Engineer: The target is a bacterial DUF4258 domain-containing protein, or possibly one domain of it: MSDKAEPLHTIRALIEQKRYRIRIHAVQHMIKEGFTEDDIVSVMQSGRILENYHEEARCLILGYVTTAASSPTPLHVLCDHSNKDAVDIVTPYIPQKPWWRTETKRGRIQ

The starting minibinder is: QSEAELKRERRIILRQAKKNFLKAKKEYERSGGSPEAKFIYEKTKKILLFMEALLKRVGDDDLLRELEDFLKNN

Co-folded model of the target and the binder:
Amino acid sequence: MSDKAEPLHTIRALIEQKRYRIRIHAVQHMIKEGFTEDDIVSVMQSGRILENYHEEARCLILGYVTTAASSPTPLHVLCDHSNKDAVDIVTPYIPQKPWWRTETKRGRIQ
Amino acid sequence: QSEAELKRERRIILRQAKKNFLKAKKEYERSGGSPEAKFIYEKTKKILLFMEALLKRVGDDDLLRELEDFLKNN
């Protein structure tokens, strides 16, 4: 069934109810990279699944967040949705080289 | 992960969050309130407020008191 491959509706329902957890590792990224809890929530609410890791109940969500510069900044949010009571925000980050060539394409080895 | 290690991690990230906020506040004031400087300043303040809520939830009263005194004075 197609809904098994795209958990976004369920995730967004939990986010809307404020049922999510931001772990200390995610807070480190917020501080180092200059994005906020509101930025993470915005991505969870309006972004799209870029990669879906079915076996781990994890997905990587891509969204764009507002900056003072003229252009939106891409933000990736790796989340864990194995817990029915809350979404775990595992690793939010701004995609950068060499791991990401663009915000949607992984970098090449070599 | 021991409670002592978690407390140390929280202190490290709080120190960096406070440093980022002070830098952004100084630039915002120096720039006469430029939109770019204001945006960064507001984000760093939101991160400190997030930290305050986090410290309340986990019950880290020493760091919470430190942060609340910092916010009162800045």

Analyst: Every structure and every verdict on binding here is computed, not measured.

Engineer: Is the binder's interaction with the target likely to be reinforced by Glu36Ala?

Analyst: No, it is predicted to stay as it is. Glu36, on the binder's second helix, only grazes target Ala68, and alanine makes no lasting contact, so little seems to be at stake. The starting design remains the current lead.

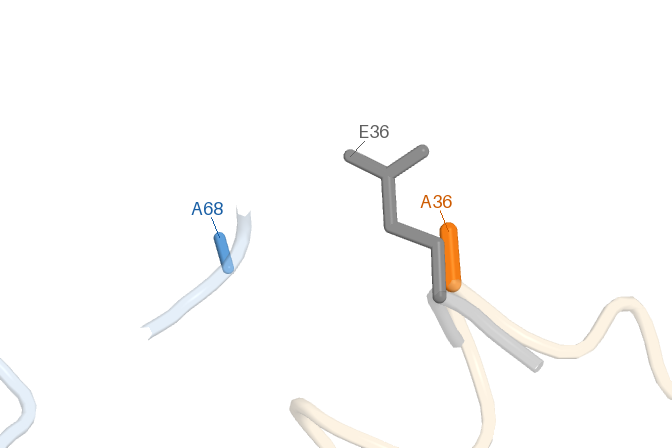
Glu36Ala beside target Ala68, with the old side chain gray, the new one orange and target residues blue, as in all the close-ups. Only one of the repeated predictions is pictured each time, with dashes for its possible hydrogen bonds; the text goes by what most predictions agree on, which may be fewer bonds.

Engineer: Is Asp69Asn a favourable change for binding?

Analyst: It is neutral in the prediction, and is not kept. The position lies on the binder's third helix, and neither side chain holds a contact with the target.

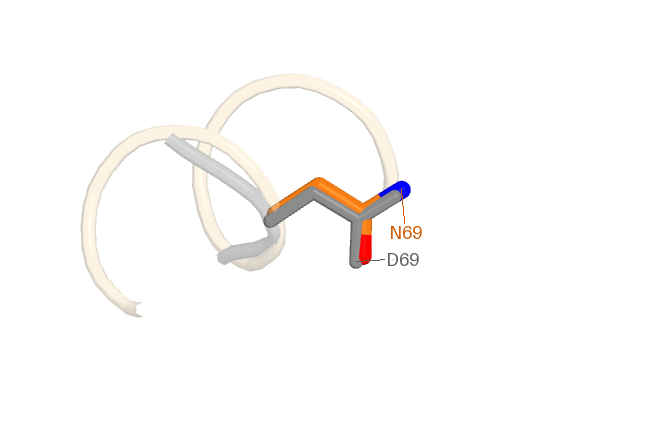
Asp69Asn, with no target residue near enough to be drawn.

Engineer: Is the Lys46Ile variant a weaker or stronger partner?

Analyst: Much weaker, the prediction suggests. Lys46, on the second helix, lies against target Thr36 and forms a salt bridge with target Asp38. Isoleucine has no charge and only brushes Thr36. The binder shifts, and its Gln16 and Ala17 leave target Ile31, though other contacts form. The salt bridge probably helps hold the binder in position.

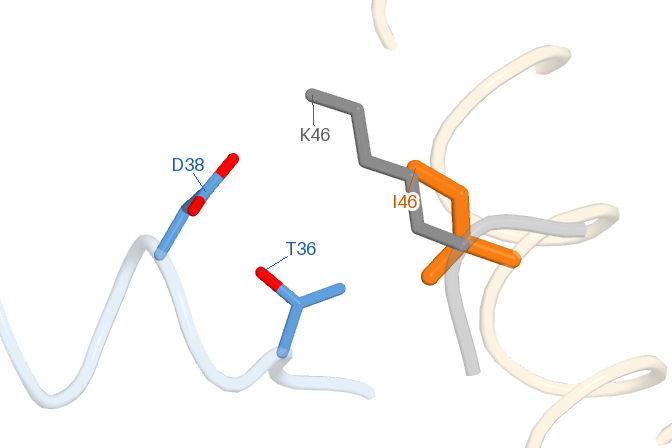
Lys46Ile with target Thr36 and Asp38.

Engineer: Does Ile13Leu reinforce the interaction?

Analyst: Yes, the modelled interaction is reinforced. Ile13, on the first helix, rests on target Ile24, Gln28 and Ile31. Leucine keeps these and reaches Val27, while binder Ile47 picks up target Gly34. Leucine branches farther from the backbone, which may suit this largely hydrophobic helix face, and it also favours a helix more than isoleucine does. This becomes the current lead.

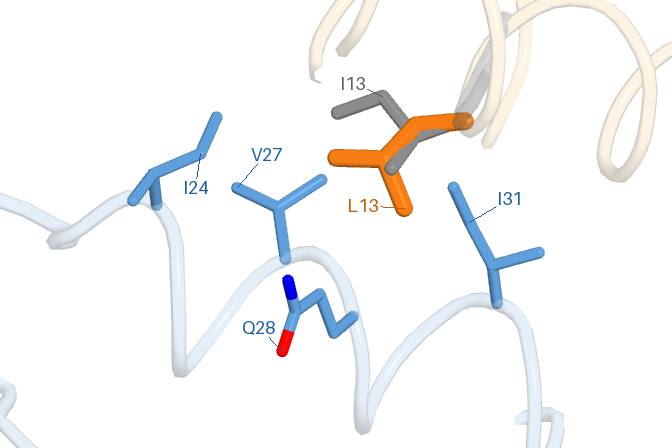
Ile13Leu with target Ile24, Val27, Gln28 and Ile31.

Engineer: Building on that, is Gln16Val/Glu36Trp/Phe39Tyr favourable?

Analyst: No, it is predicted to be highly unfavourable. Val16 still meets target Ile31, and Trp36 settles on target Thr66 and Ala68. But where Phe39 covers the target loop from Thr66 to Ala68, Tyr39 keeps only Thr66. Binder Leu13 also loses target Ile24, and Lys46 loses its packing on target Thr36. The bulky rings may compete for the loop, though no single replacement can be blamed.

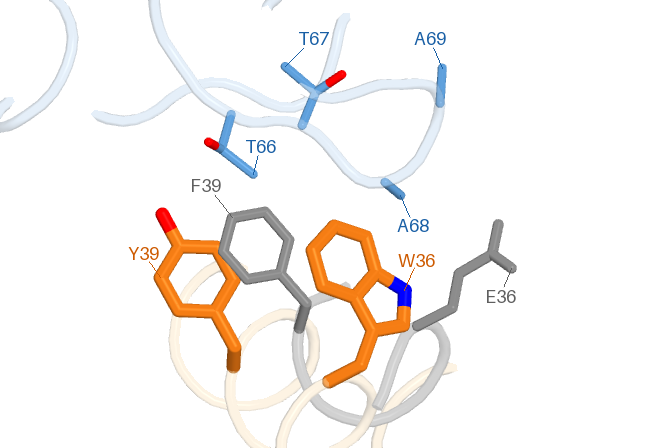
Phe39Tyr and Glu36Trp with target Thr66, Thr67, Ala68 and Ala69.

Engineer: Does Glu29Ile/Ile40Val/Thr44Ser make a weaker or stronger partner?

Analyst: Apparently neither, as computed, so the current lead stands. None of the old side chains has a stable hold on the target. Of the new ones, only Val40 comes close, skimming target Ala68.

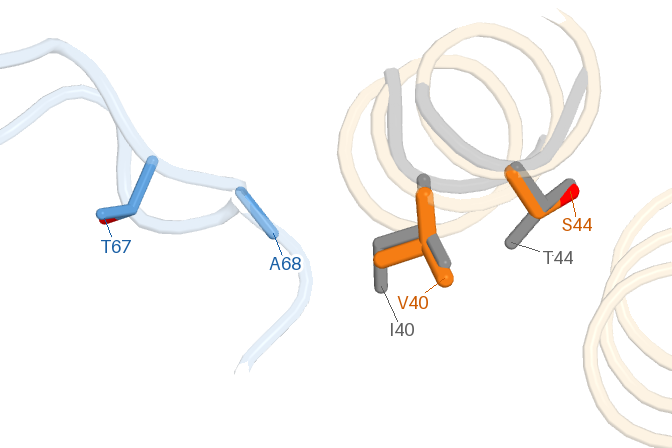
Ile40Val and Thr44Ser near target Thr67 and Ala68.

Engineer: Is Phe50Leu likely to reinforce binding?

Analyst: No, predicted binding is badly undermined. The Phe50 ring, on the second helix, spans target Ile22, Val27, Met30 and Glu37. Leucine keeps only Val27 and Met30, and binder Phe39 slips off target Thr67. Being hydrophobic seems insufficient here, since the smaller side chain cannot cover the patch.

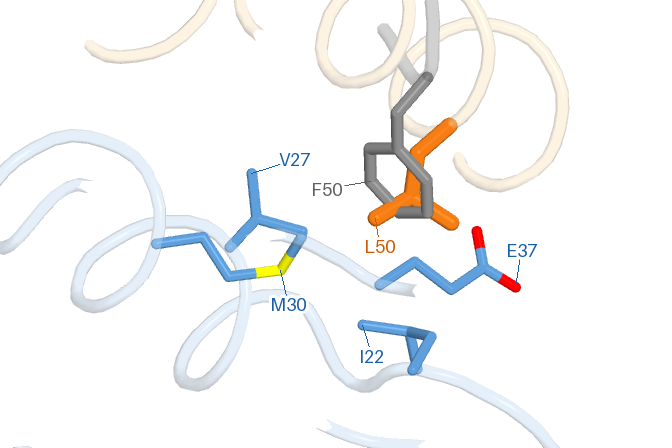
Phe50Leu with target Ile22, Val27, Met30 and Glu37.

Engineer: Would Ser31Thr/Phe39Ile/Phe50Tyr be favourable?

Analyst: Yes, the prediction is favourable, and all three replacements join Leu13 in the current lead. Tyr50 covers the same target residues as phenylalanine. Ile39 keeps only Thr67 of the target loop, and binder position 31 stays clear of the target either way. The contacts don't explain the gain, and this step cannot assign the credit.

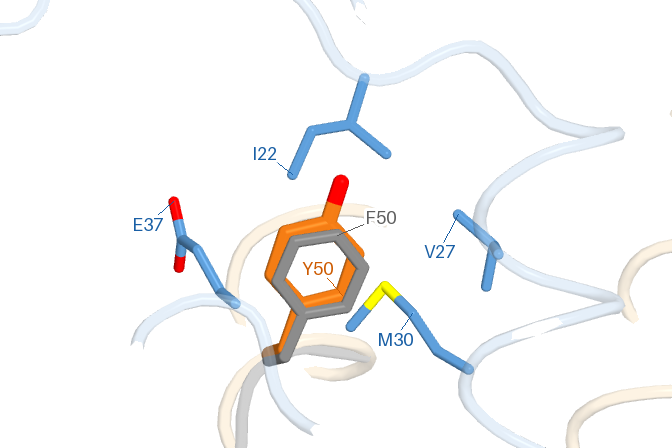
Phe50Tyr with target Ile22, Val27, Met30 and Glu37.

Engineer: Is the Tyr50Met variant of that design weaker or stronger?

Analyst: Far weaker, by prediction. Methionine holds only Met30 of the target patch. Binder Leu13 also loses target Ile24, Ala17 loses target Ile31, and Ile39 loses target Thr67. Together with the leucine result, this suggests that a broad, rigid ring at position 50 steadies the wider interface.

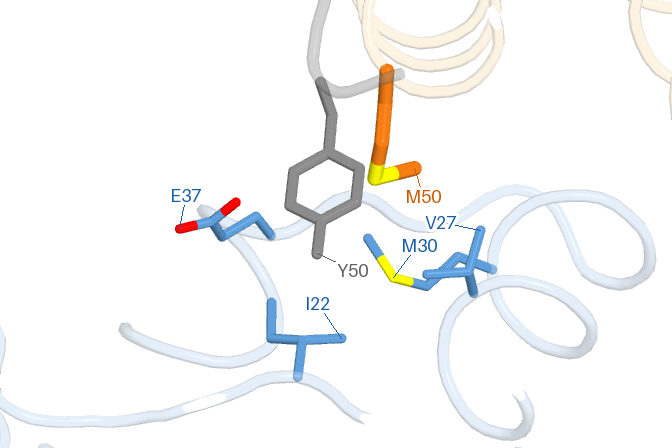
Tyr50Met with target Ile22, Val27, Met30 and Glu37.

Engineer: Does Gln1Leu reinforce the interaction?

Analyst: No, it is expected to leave it unchanged. Neither residue at the binder's N-terminal tip stays in touch with the target, so the added hydrophobic surface has no apparent use. Gln1 stays.

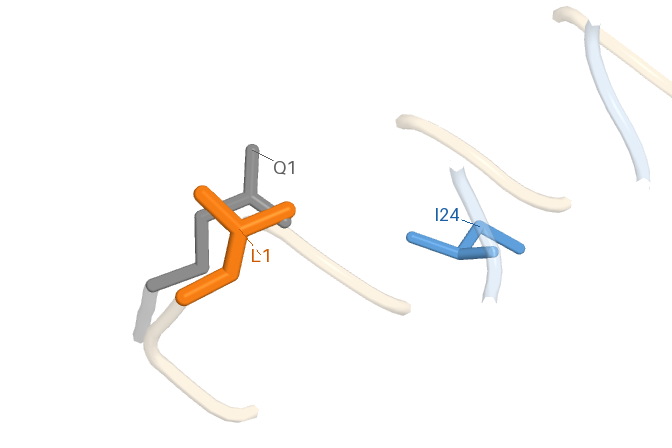
Gln1Leu with target Ile24.

Engineer: Is Tyr28Asn/Glu36Ala/Leu54Glu favourable for binding?

Analyst: It is computed to be neutral, and is not adopted. Binder position 28 is off the interface, and position 36 grazes target Ala68 before and after. Glu54 gives up leucine's faint contact with target Ile24, while binder Leu6 gains that residue and Met51 gains target Ile31. These look like small exchanges at the rim.

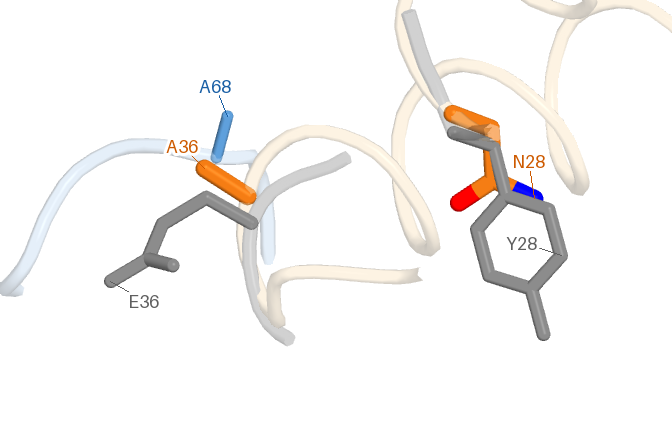
Glu36Ala and Tyr28Asn with target Ala68.

Engineer: Is Ile39Lys a weaker or stronger partner?

Analyst: Weaker, it appears from the prediction. Isoleucine rests on target Thr67, whereas lysine lies along Thr66 and Thr67 and hydrogen bonds to the Thr67 backbone. The added contacts therefore don't account for the outcome. One possibility is that partly burying a charge against this uncharged loop costs more than the bond returns.

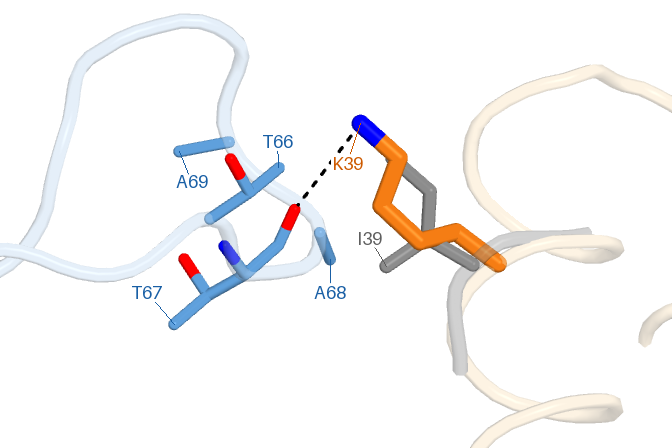
Ile39Lys with the target loop from Thr66 to Ala69.

Engineer: Is binding likely to be reinforced by going back with Tyr50Phe?

Analyst: No, predicted binding is about the same, and tyrosine stays. Both rings cover target Ile22, Val27, Met30 and Glu37, so the hydroxyl seems dispensable. The earlier gain therefore more likely comes from Phe39Ile, Ser31Thr or the pair.

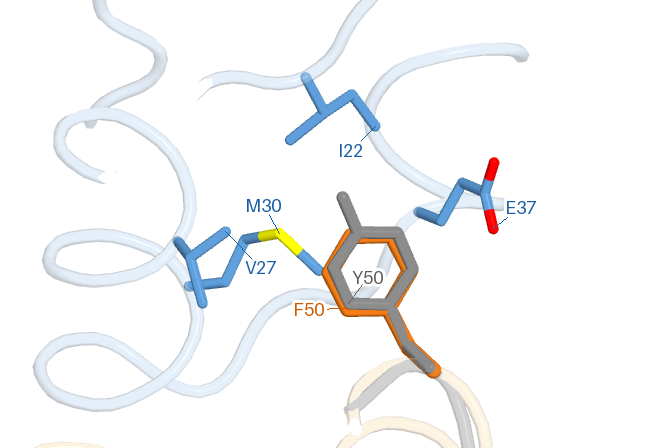
Tyr50Phe with target Ile22, Val27, Met30 and Glu37.

Engineer: Is Glu9Gln/Met51Trp/Leu54Phe a favourable change?

Analyst: No, it is strongly unfavourable in the prediction. Gln9 drops the contact Glu9 has with target Ile24. Positions 51 and 54 go from light touches to firm packing, Trp51 on target Ile31 and Phe54 on target Gln28 and Ile31. The binder moves, and its Leu13 leaves target Ile24, Gln28 and Ile31 for Lys32. The rings plausibly crowd Leu13 out, though neither is tested alone.

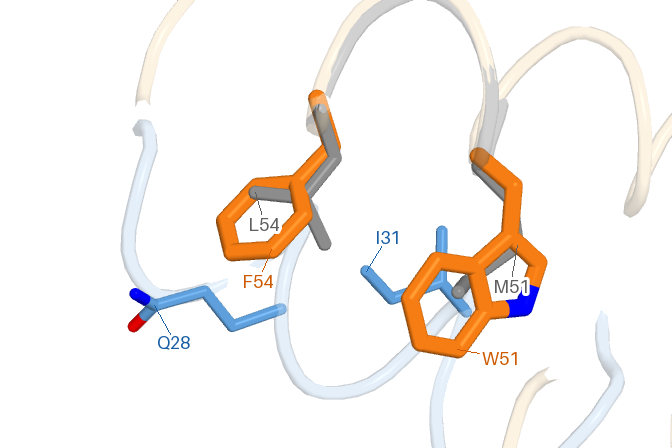
Leu54Phe and Met51Trp with target Gln28 and Ile31, the old binder laid onto the new pose.

Engineer: Does Gln1His/Lys46His/Ile47Val give a weaker or stronger partner?

Analyst: A weaker one, as modelled. His1 stays away from the target. His46, shorter than lysine and mostly uncharged, loses the salt bridge to target Asp38 and hardly reaches target Thr36. Val47 keeps Thr36 but loses target Gly34. The missing bridge echoes Lys46Ile, but the smaller residue at 47 may contribute too.

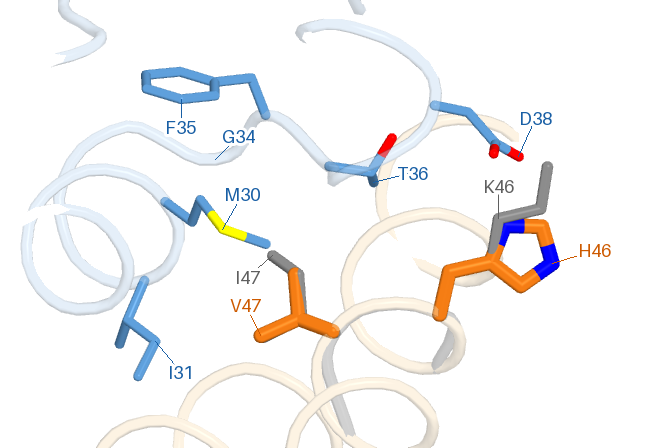
Ile47Val and Lys46His with target residues including Gly34, Thr36 and Asp38.

Engineer: Does Glu9Gln/Ile39Asn/Lys43Thr reinforce the interaction?

Analyst: No, it is expected to undermine it severely. Lys43, on the second helix, lies on target Thr36, forms a salt bridge with target Asp39 and hydrogen bonds to the backbone of target Thr66. Threonine loses all of that and meets target Gly34, which binder Ile47 gives up. Asn39 moves from target Thr67 to Ala68, and Gln9 keeps target Ile24. Losing the lysine is the likeliest cause, though it is not isolated.

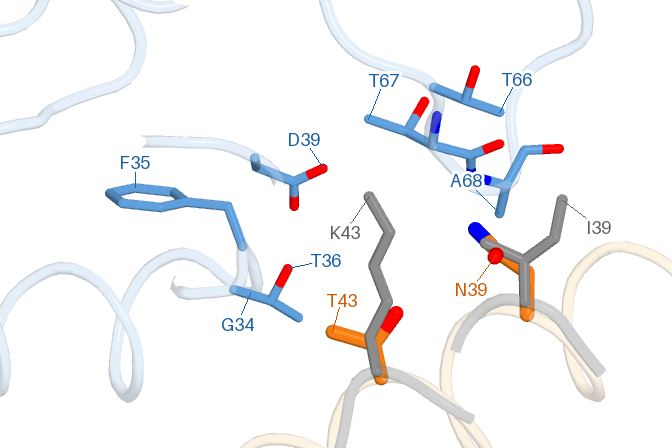
Lys43Thr and Ile39Asn with target residues including Gly34, Thr36, Asp39 and Thr66 to Ala68.

Engineer: Is Arg10Tyr/Ala17Leu/Lys43Arg favourable?

Analyst: No, the predicted loss is large. Arg43 preserves the lysine's contacts and adds a hydrogen bond to the backbone of target Gly34. Tyr10 lies on target Ile24, which Arg10 only brushes, and Leu17 meets target Ile31 as alanine does. Yet binder Tyr50 loses target Val27. The contacts leave so large a drop mostly unexplained, though extra bulk on the first helix might prop the surfaces apart.

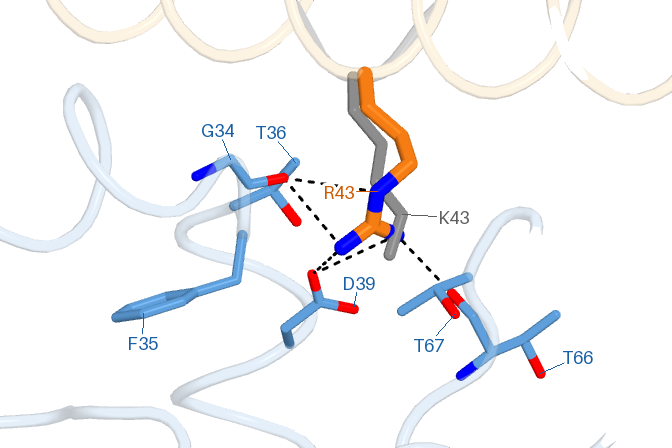
Lys43Arg with target residues including Gly34, Thr36, Asp39 and Thr66.

Engineer: Is Leu13Val/Gln16Asp/Glu36Ala weaker or stronger as a partner?

Analyst: Much weaker, according to the prediction. Val13 touches target Ile24, Val27 and Gln28 but no longer Ile31. Asp16 keeps Ile31 and adds a hydrogen bond to Gln28, while Ala36 still skims target Ala68. Binder Tyr50 loses target Met30, and Ile47 trades target Gly34 for Met30. Glu36Ala is neutral alone in the starting design, so suspicion falls on the shorter Val13 or the charge of Asp16 beside a hydrophobic residue.

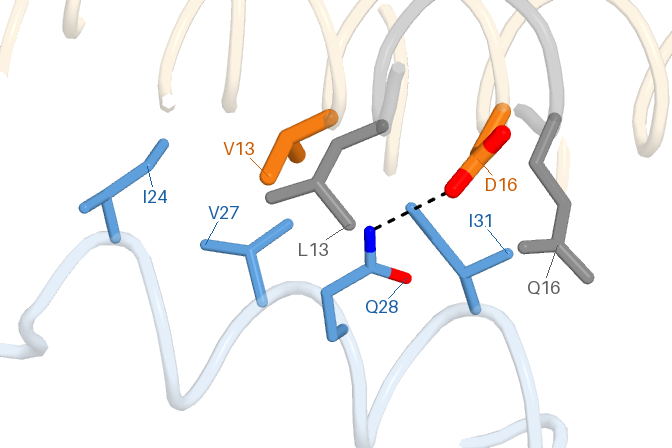
Leu13Val and Gln16Asp with target Ile24, Val27, Gln28 and Ile31.

Engineer: Which design is best overall?

Analyst: The one carrying Ile13Leu/Ser31Thr/Phe39Ile/Phe50Tyr, predicted to bind far better than the start, with a confidently modelled interface: QSEAELKRERRILLRQAKKNFLKAKKEYERTGGSPEAKIIYEKTKKILLYMEALLKRVGDDDLLRELEDFLKNN

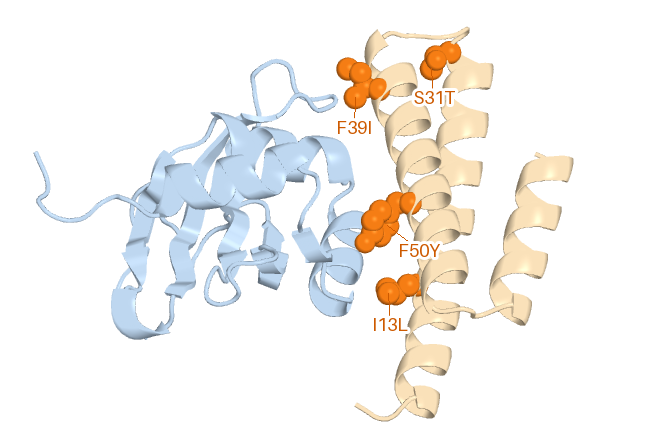
The final complex, with the target pale blue, the binder pale orange and the side chains that differ from the start as orange spheres.

Engineer: What does this target want from a binder?

Analyst: The predictions favour hydrophobic cover for the target helix bearing Ile24, Val27 and Ile31, with positive charges facing its nearby aspartates. On the binder's first helix, Leu13 is the preferred fit against target Ile24, Gln28 and Ile31. Binder Gln16 and Ala17 flank Ile31, and Asn20 hydrogen bonds to its backbone.

On the second helix, they favour an aromatic ring at position 50, phenylalanine or tyrosine, across target Ile22, Val27, Met30 and Glu37. They also favour keeping Lys46 for target Asp38 and Lys43 for target Asp39 and the Thr66 backbone, although only Lys46 is replaced on its own. Binder Ile47 sits on target Gly34 and Thr36, and isoleucine does better than lysine at position 39, against target Thr67.

They disfavour leucine or methionine at binder position 50 and the loss of either salt bridge. More tentatively, since those replacements come in groups, they disfavour added bulk at positions 10, 17, 36, 51 and 54. The changes tried away from the interface do little, and extra contacts alone are no guarantee of better predicted binding.